Client: I have a 92-residue minibinder for an SCP2 domain-containing protein from a Candidatus Bathyarchaeota archaeon. How does it sit?

Target: MTNDIHKFAQEIRAEAEKAIKIELSKMPFLELGLRIFMPLTINIVADQQAVSLTFLKDGNVQLDEHVSANPDIVIQADFETLKSLYHTRDRNHFAQAEKDGKIKITSHSWKGQQGETRIRELFSS

Starting binder: NRRRRAIEAFVKLLRKAIREVEELRDEFEDDDDDDDEDAELLRDLIEFLRATEDYIEENFTNPDRAVRLLRIIYLLVRNLVRYILRRRRRRR

Structure prediction before any mutation:
């Protein structure tokens, strides 16, 4: 079975971009918040592969096939753990994985501190 | 009722946060050594917070969503202000 972090990350990129555009259509003033808090860059490191996602001021999400040198957030886990947590979105499953050291999320900027909270909420919804 | 009182309490907190950010912006604009980037961030933040207040006052159709939004914005304000103040101290 192929461990294709690119395909997985492209799914995340597309879903996030859609969700952001939906929220902007509901509450257009949130565009002002994007101007302040974006860009936000997340490195996702899984096994021997890594990608980065950059959330842009215009609501688009960019995927790069390499890590950013200056990420706001780093997510590290093996690929099967990432897939399982993303697709189940179960609070207890995530909390146990983090407690067991199977997923590690660190923030590296003030923007990252806020985004880390949102990432944990995403895996709990 | 309880939900209305919670929204009113968070709106008061939002207004207090706006005043505090405005005071901080004024300090940075008066300082000849000030960081124009920080002042611009504070002005943008004030604009965003005021637009949020207007939205909440005009769109009370989902009180639980309003409270969640206000909590998120309060945390964002706190983190941004702490970052600016920490950076200013390092430059001194």
């Amino acid at each position: 079975m192929t461990n294709d972090i690119h395909k997985f990350a492209q799914e995340i990129r597309a879903e996030a971009e859609k969700a952001i555009k939906i929220e902007l259509s509901k509450m257009p003033f949130l565009e002002l918040g994007l101007r302040i808090f974006m860009p936000l860059t997340i490195n996702i490191v899984a096994d021997q592969q890594a990608v980065s996602l950059t959330f842009l001021k215009d609501g688009n999400v960019q995927l790069d096939e390499h890590v950013s040198a200056n990420p706001d957030i780093v997510i590290q886990a093996d690929f099967e753990t990432l897939k399982s947590l993303y697709h189940t979105r179960d609070r207890n499953h995530f909390a146990q994985a983090e407690k067991d050291g199977k997923i590690k999320i660190t923030s590296h900027s003030w923007k990252g501190q806020q985004g880390e909270t949102r990432i944990r909420e995403l895996f709990s919804s | 009722n309880r939900r209305r009182r919670a929204i009113e309490a968070f709106v008061k907190l939002l207004r207090k946060a706006i005043r505090e950010v405005e005071e901080l912006r004024d300090e940075f604009e008066d300082d000849d050594d000030d960081d124009d980037e920080d002042a611009e961030l504070l002005r943008d933040l004030i604009e965003f917070l005021r637009a949020t207040e207007d939205y909440i006052e005009e769109n009370f159709t989902n009180p639980d969503r309003a409270v969640r939004l206000l909590r998120i914005i309060y945390l964002l304000v706190r983190n941004l202000v702490r970052y600016i103040l920490r950076r200013r101290r390092r430059r001194r």

Consultant: Structures and binding changes alike are computed here, not measured. The binder's second helix lies along a largely hydrophobic target stretch from Met27 to Ile36. Its third helix reaches the target's Glu23, Phe37, Trp110, Gln114 and Arg118. Substitutions are always in the binder, and each mutant is compared with the parent, the best design so far.

Client: Take p.Glu47Gln, p.Ala51Gln, p.Leu80Phe and p.Tyr83Met. Glu47 touches target Leu32 and pairs with Arg35, Ala51 touches Phe29, and Leu80 and Tyr83 meet Trp110.

Consultant: This mutant is predicted to impair binding. Gln51 adds target Leu32 and Phe80 adds Phe37, but uncharged Gln47 loses the salt bridge, which may contribute.

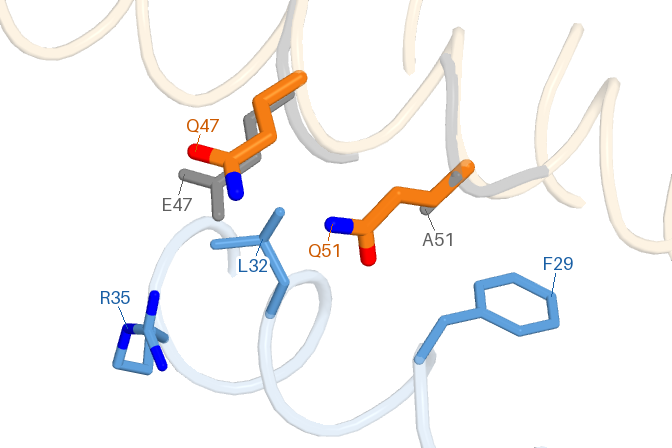
p.Ala51Gln and p.Glu47Gln by target Phe29, Leu32 and Arg35, with old side chains gray, new ones orange and target residues blue. Each close-up shows one of several predicted models, with close polar atoms joined by dashes; some don't hold up in repeat predictions, and the text doesn't count them.

Client: What about p.Asp44Leu, p.Ile46Val, p.Ala51Gln and p.Tyr83His? Asp44 rests on target Ile36, Ala51 on Phe29 and Tyr83 on Trp110, while Ile46 has no steady partner.

Consultant: These are predicted to be beneficial, and become the parent. Earlier contacts persist at these positions, and Gln51 adds target Leu32. Leucine plausibly suits greasy Ile36 better than a charged aspartate, though no substitution is isolated.

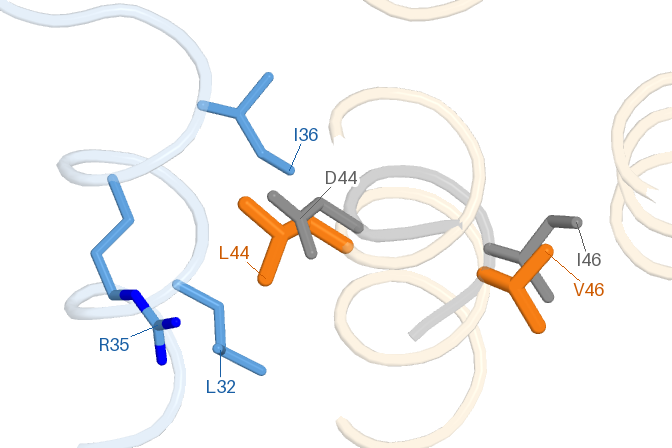
p.Asp44Leu and p.Ile46Val, with target Leu32, Arg35 and Ile36.

Client: And p.Leu44Met, p.Phe48Ser, p.Thr52Gln and p.Tyr55Phe? Leu44 touches target Ile36, and Phe48 nestles among Phe29, Leu30, Leu32, Gly33 and Ile36. Thr52 and Tyr55 meet Phe29, and Tyr55 also Met27.

Consultant: The combination is predicted to impair binding severely, with no reliable docking. Small, polar serine may leave the phenylalanine's space unfilled.

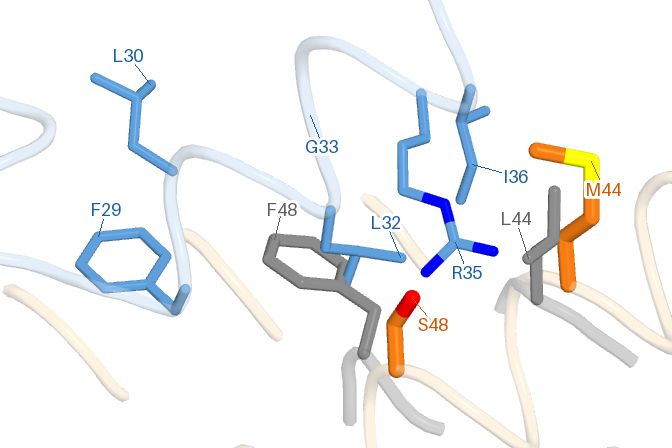
p.Phe48Ser and p.Leu44Met by target Phe29, Leu32 and Ile36.

Client: Consider p.Leu45Ile, p.Phe48His, p.Ile72Glu and p.His83Lys. Leu45 contacts target Ile36, Phe48 the patch around Gly33, and His83 Trp110. Ile72 grazes Gln114 and Arg118.

Consultant: This mutant is predicted to be strongly deleterious, and its placement is uncertain. Histidine's ring may be too polar for that patch, though the other substitutions could matter.

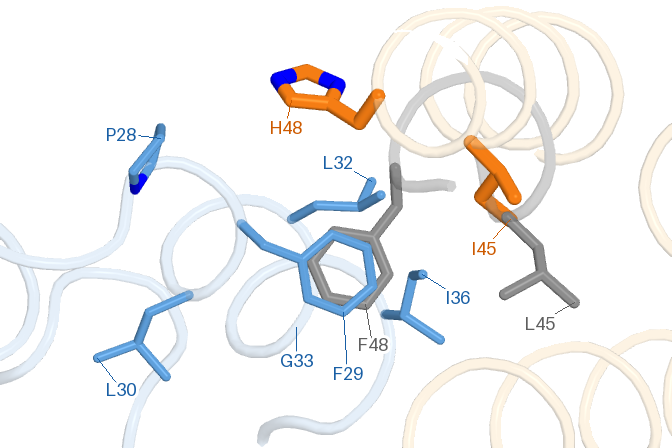
p.Phe48His and p.Leu45Ile near target Phe29, Gly33 and Ile36.

Client: How about p.Glu47Leu, p.Phe48Val, p.Tyr55Lys and p.His83Asn? Glu47 lies against target Leu32, Phe48 by Gly33, Tyr55 on Met27 and Phe29, and His83 on Trp110.

Consultant: The set is predicted to impair binding greatly, leaving no dependable arrangement. Valine is hydrophobic, but perhaps too short to span the patch.

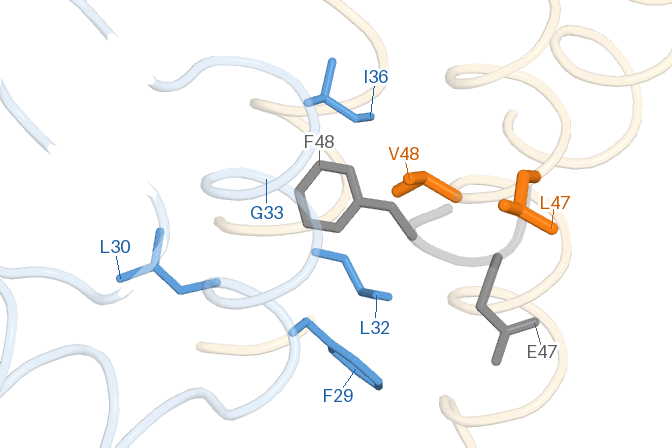
p.Phe48Val and p.Glu47Leu beside target Phe29, Leu32 and Ile36.

Client: And p.Phe48Lys alone, replacing the ring over target Phe29 to Ile36?

Consultant: It is predicted to be severely deleterious. This substitution by itself removes any trustworthy binding mode, probably by trading broad nonpolar packing for a charge in oily surroundings.

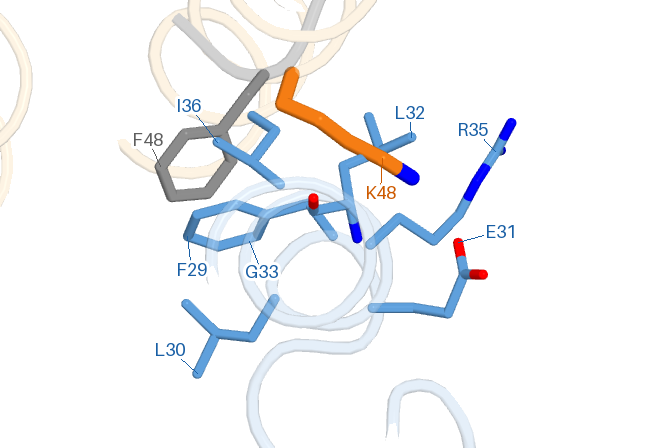
p.Phe48Lys laid onto the parent's pose, with target Phe29, Leu32, Gly33 and Ile36.

Client: Binder Asn79 hydrogen-bonds to target Gln114. What does p.Asn79His do?

Consultant: It is predicted to be neutral, so the parent stays. His79 leans on Gln114 instead, and binder Leu80 gains target Phe37. Packing may compensate for the lost hydrogen bond.

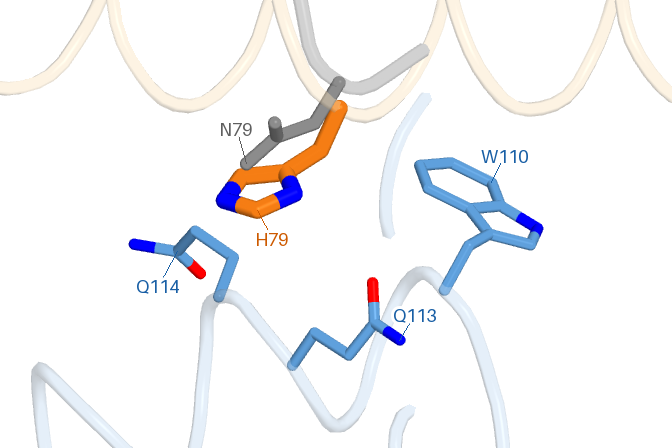
p.Asn79His by target Trp110, Gln113 and Gln114.

Client: Take p.Leu41Phe, p.Leu45Met, p.Asn79Ser and p.His83Gln. Both leucines touch target Ile36, Asn79 bonds to Gln114, and His83 meets Trp110.

Consultant: Together they are predicted to impair binding drastically. Although Phe48 remains, the complex has no credible geometry, so contacts cannot identify the cause.

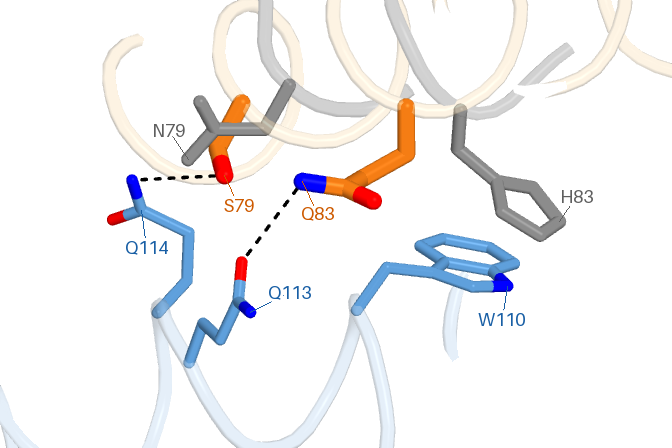
p.His83Gln and p.Asn79Ser near target Trp110, Gln113 and Gln114.

Client: What about p.Leu44Met alone, where leucine touches target Ile36?

Consultant: That is predicted to improve binding, and is carried forward. Met44 spans target Leu32, Arg35 and Ile36, probably because its flexible, unbranched chain reaches farther. Binder Phe48 and Leu80 also gain target Phe37, and Leu75 gains Gln114.

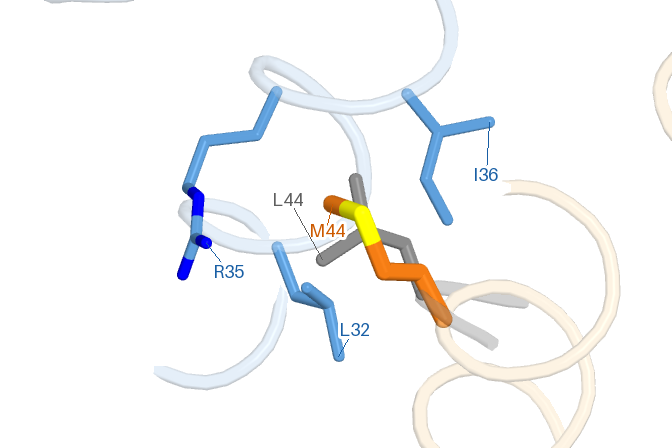
p.Leu44Met against target Leu32, Arg35 and Ile36.

Client: And p.Met44Leu, p.Tyr55Phe and p.Leu75Glu? Met44 has that spread, Tyr55 covers target Met27 and Phe29, and Leu75 touches Gln114.

Consultant: This mutant is predicted to be neutral and is not kept. Leu44 retains only target Ile36, Phe55 keeps both partners, and Glu75 skims Gln114 and Arg118. Binder Phe48 loses Phe37, but Asn79 now rests on Gln114 and His83 hydrogen-bonds to Trp110, so gains may offset losses.

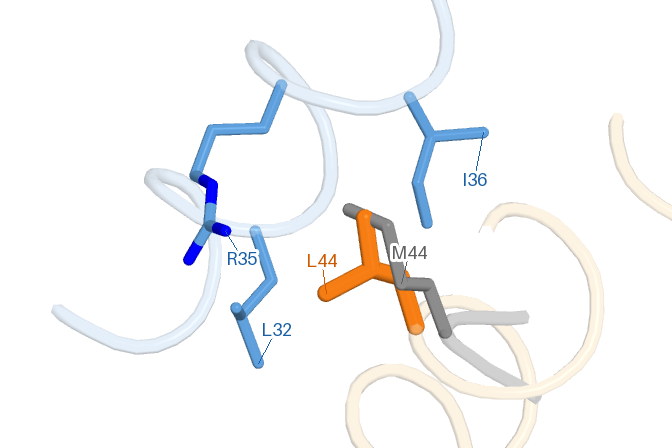
p.Met44Leu beside target Leu32, Arg35 and Ile36.

Client: Consider p.Leu41Lys, p.Met44Gln, p.Arg65Leu and p.Leu76Met. Leu41 and Met44 share target Ile36, Arg65 pairs with Glu23 near the like-charged Lys26, and Leu76 touches Phe37 and Gln114.

Consultant: They are predicted to be highly deleterious. Lys41 and Leu65 lack steady partners, Gln44 keeps only target Ile36, and Met76 only Phe37. Losing both hydrophobic coverage and a salt bridge is a plausible explanation.

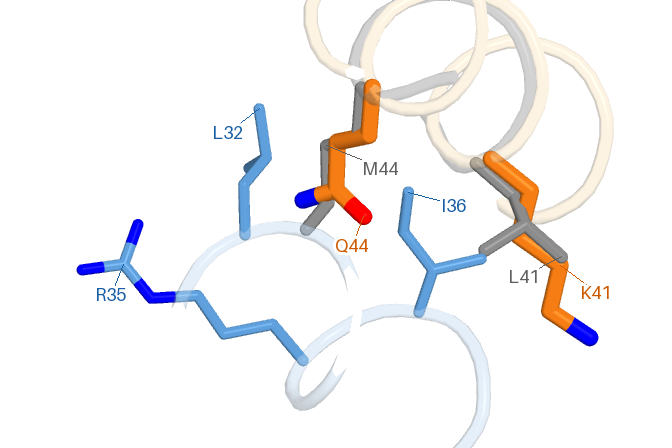
p.Met44Gln and p.Leu41Lys by target Leu32, Arg35 and Ile36.

Client: How do p.Phe48Glu, p.Ile72Phe, p.Leu75Phe and p.Leu80Tyr fare? Phe48 covers target Phe29 to Phe37, Ile72 brushes Gln114 and Arg118, Leu75 meets Gln114, and Leu80 bridges Phe37 and Trp110.

Consultant: This mutant is predicted to impair binding heavily, without a convincing fit. Burying glutamate's charge is probably costly, though the added rings could also crowd the interface.

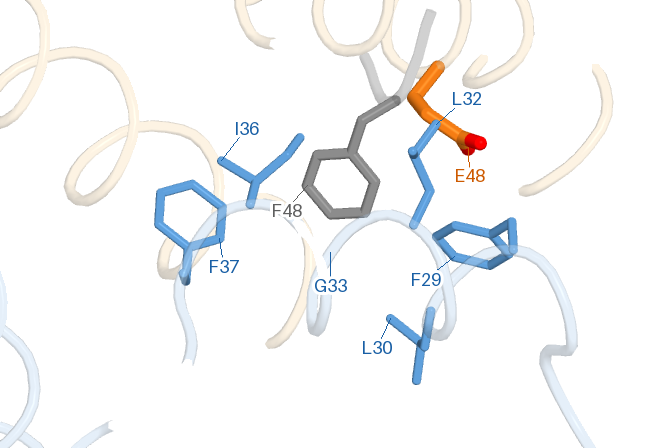
p.Phe48Glu laid onto the parent's pose, with target Phe29, Gly33, Ile36 and Phe37.

Client: And p.Leu41Ser, p.Phe48Lys, p.Arg65Lys and p.Leu80Met? Leu41 touches target Ile36, Phe48 the hydrophobic patch, Arg65 Glu23, and Leu80 Phe37 and Trp110.

Consultant: These are predicted to be strongly deleterious, with the docking unresolved. Lys48 does that alone in an earlier parent, so it probably suffices here.

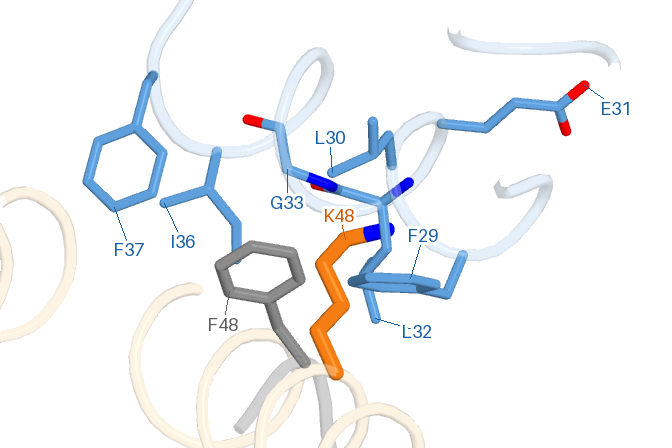
p.Phe48Lys laid onto the parent's pose, near target Phe29, Leu32, Ile36 and Phe37.

Client: Take p.Met44Tyr, p.Arg65Ile and p.Leu69Arg. Met44 spans target Leu32, Arg35 and Ile36, Arg65 pairs with Glu23, and Leu69 grazes Met27 and Phe29.

Consultant: The trio is predicted to impair binding. Ile65 has no steady partner, though Arg69 takes over the bridge to target Glu23. Tyr44 loses Arg35, while binder Phe48 loses Phe37 and Leu75 loses Gln114. The rigid tyrosine ring may fit less well than methionine.

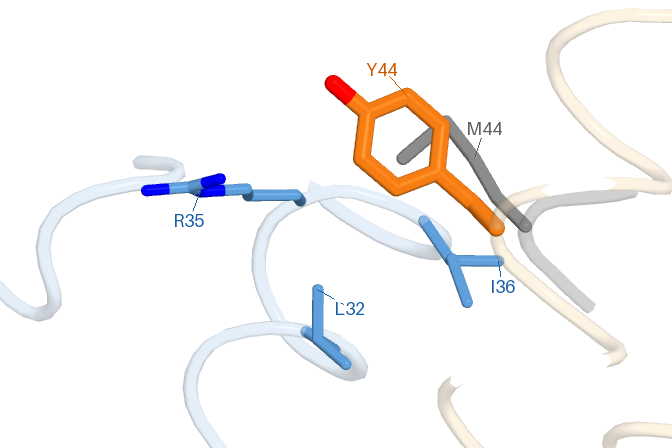
p.Met44Tyr with target Leu32, Arg35 and Ile36.

Client: What about p.Leu75Glu, p.Val77Ser and p.Asn79Ala? Leu75 rests on target Gln114, Val77 grazes Phe37, and Asn79 now only brushes Trp110, Gln113 and Gln114.

Consultant: This mutant is predicted to improve binding and becomes the parent. Glu75 forms a salt bridge with target Arg118, Ala79 settles against Trp110 and Gln114, and Ser77 still only grazes Phe37. Binder Leu41 loses Ile36. Glu75 makes no such bridge in the earlier mutant retaining Asn79, so the smaller alanine may allow a closer approach, though neither is isolated.

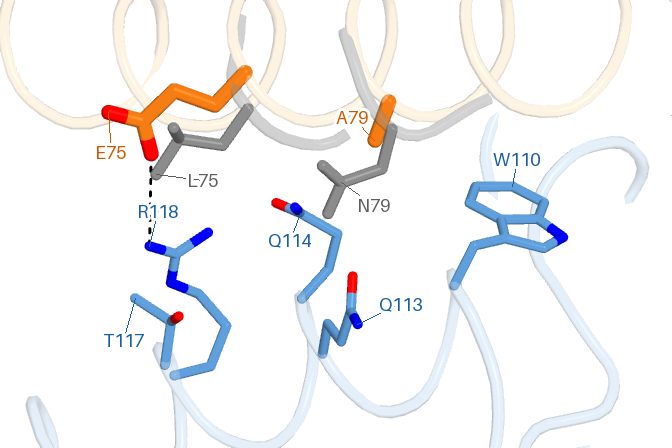
p.Asn79Ala and p.Leu75Glu by target Trp110, Gln114 and Arg118.

Client: And p.Met44Ser, p.Leu45Ala, p.Phe48Trp and p.Leu76Tyr? Met44 spans target Leu32, Arg35 and Ile36, and Leu45 skims Ile36 and Phe37. Phe48 fills the patch, and Leu76 touches Phe37 and Gln114.

Consultant: They are predicted to be deleterious. Trp48 keeps the patch except target Leu30, suggesting that a large hydrophobic ring preserves docking. Tyr76 retains its partners, but Ser44 holds only Ile36 and binder Ala79 loses Trp110. Thinner packing may explain the decline.

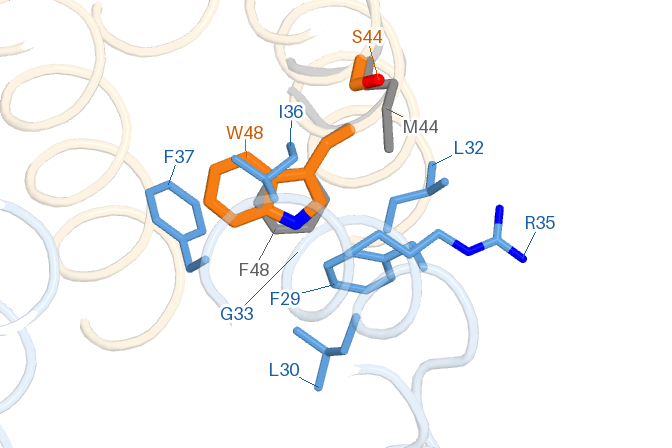
p.Phe48Trp and p.Met44Ser by target Phe29, Leu32, Ile36 and Phe37.

Client: Which design comes out best?

Consultant: The one carrying p.Asp44Met, p.Ile46Val, p.Ala51Gln, p.Leu75Glu, p.Val77Ser, p.Asn79Ala and p.Tyr83His. It is predicted to bind far better than the start, with a confidently modelled interface.

Final binder: NRRRRAIEAFVKLLRKAIREVEELRDEFEDDDDDDDEDAELLRMLVEFLRQTEDYIEENFTNPDRAVRLLRIIYELSRALVRHILRRRRRRR

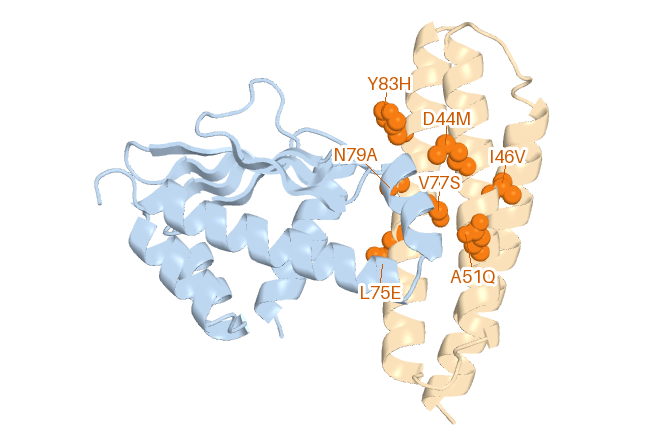
The final complex, with the target pale blue, the binder pale orange and side chains differing from the start as orange spheres.

Client: So what does this target want?

Consultant: The predictions favor phenylalanine at binder position 48, covering the target's hydrophobic patch from Phe29 to Phe37, and flexible methionine at 44 across Leu32, Arg35 and Ile36. Binder Gln51, Thr52 and an aromatic ring at 55 surround target Phe29. On the third helix, the favored design sets leucines at 76 and 80 against target Phe37, and small Ala79 and His83 against Trp110. Binder Arg65 and Glu75 complement target Glu23 and Arg118. Most of these preferences rest on combined substitutions, and the isolated evidence is strongest at 44 and 48. The predictions argue against small, polar or charged side chains at 48 and, less firmly, against polar replacements for Met44.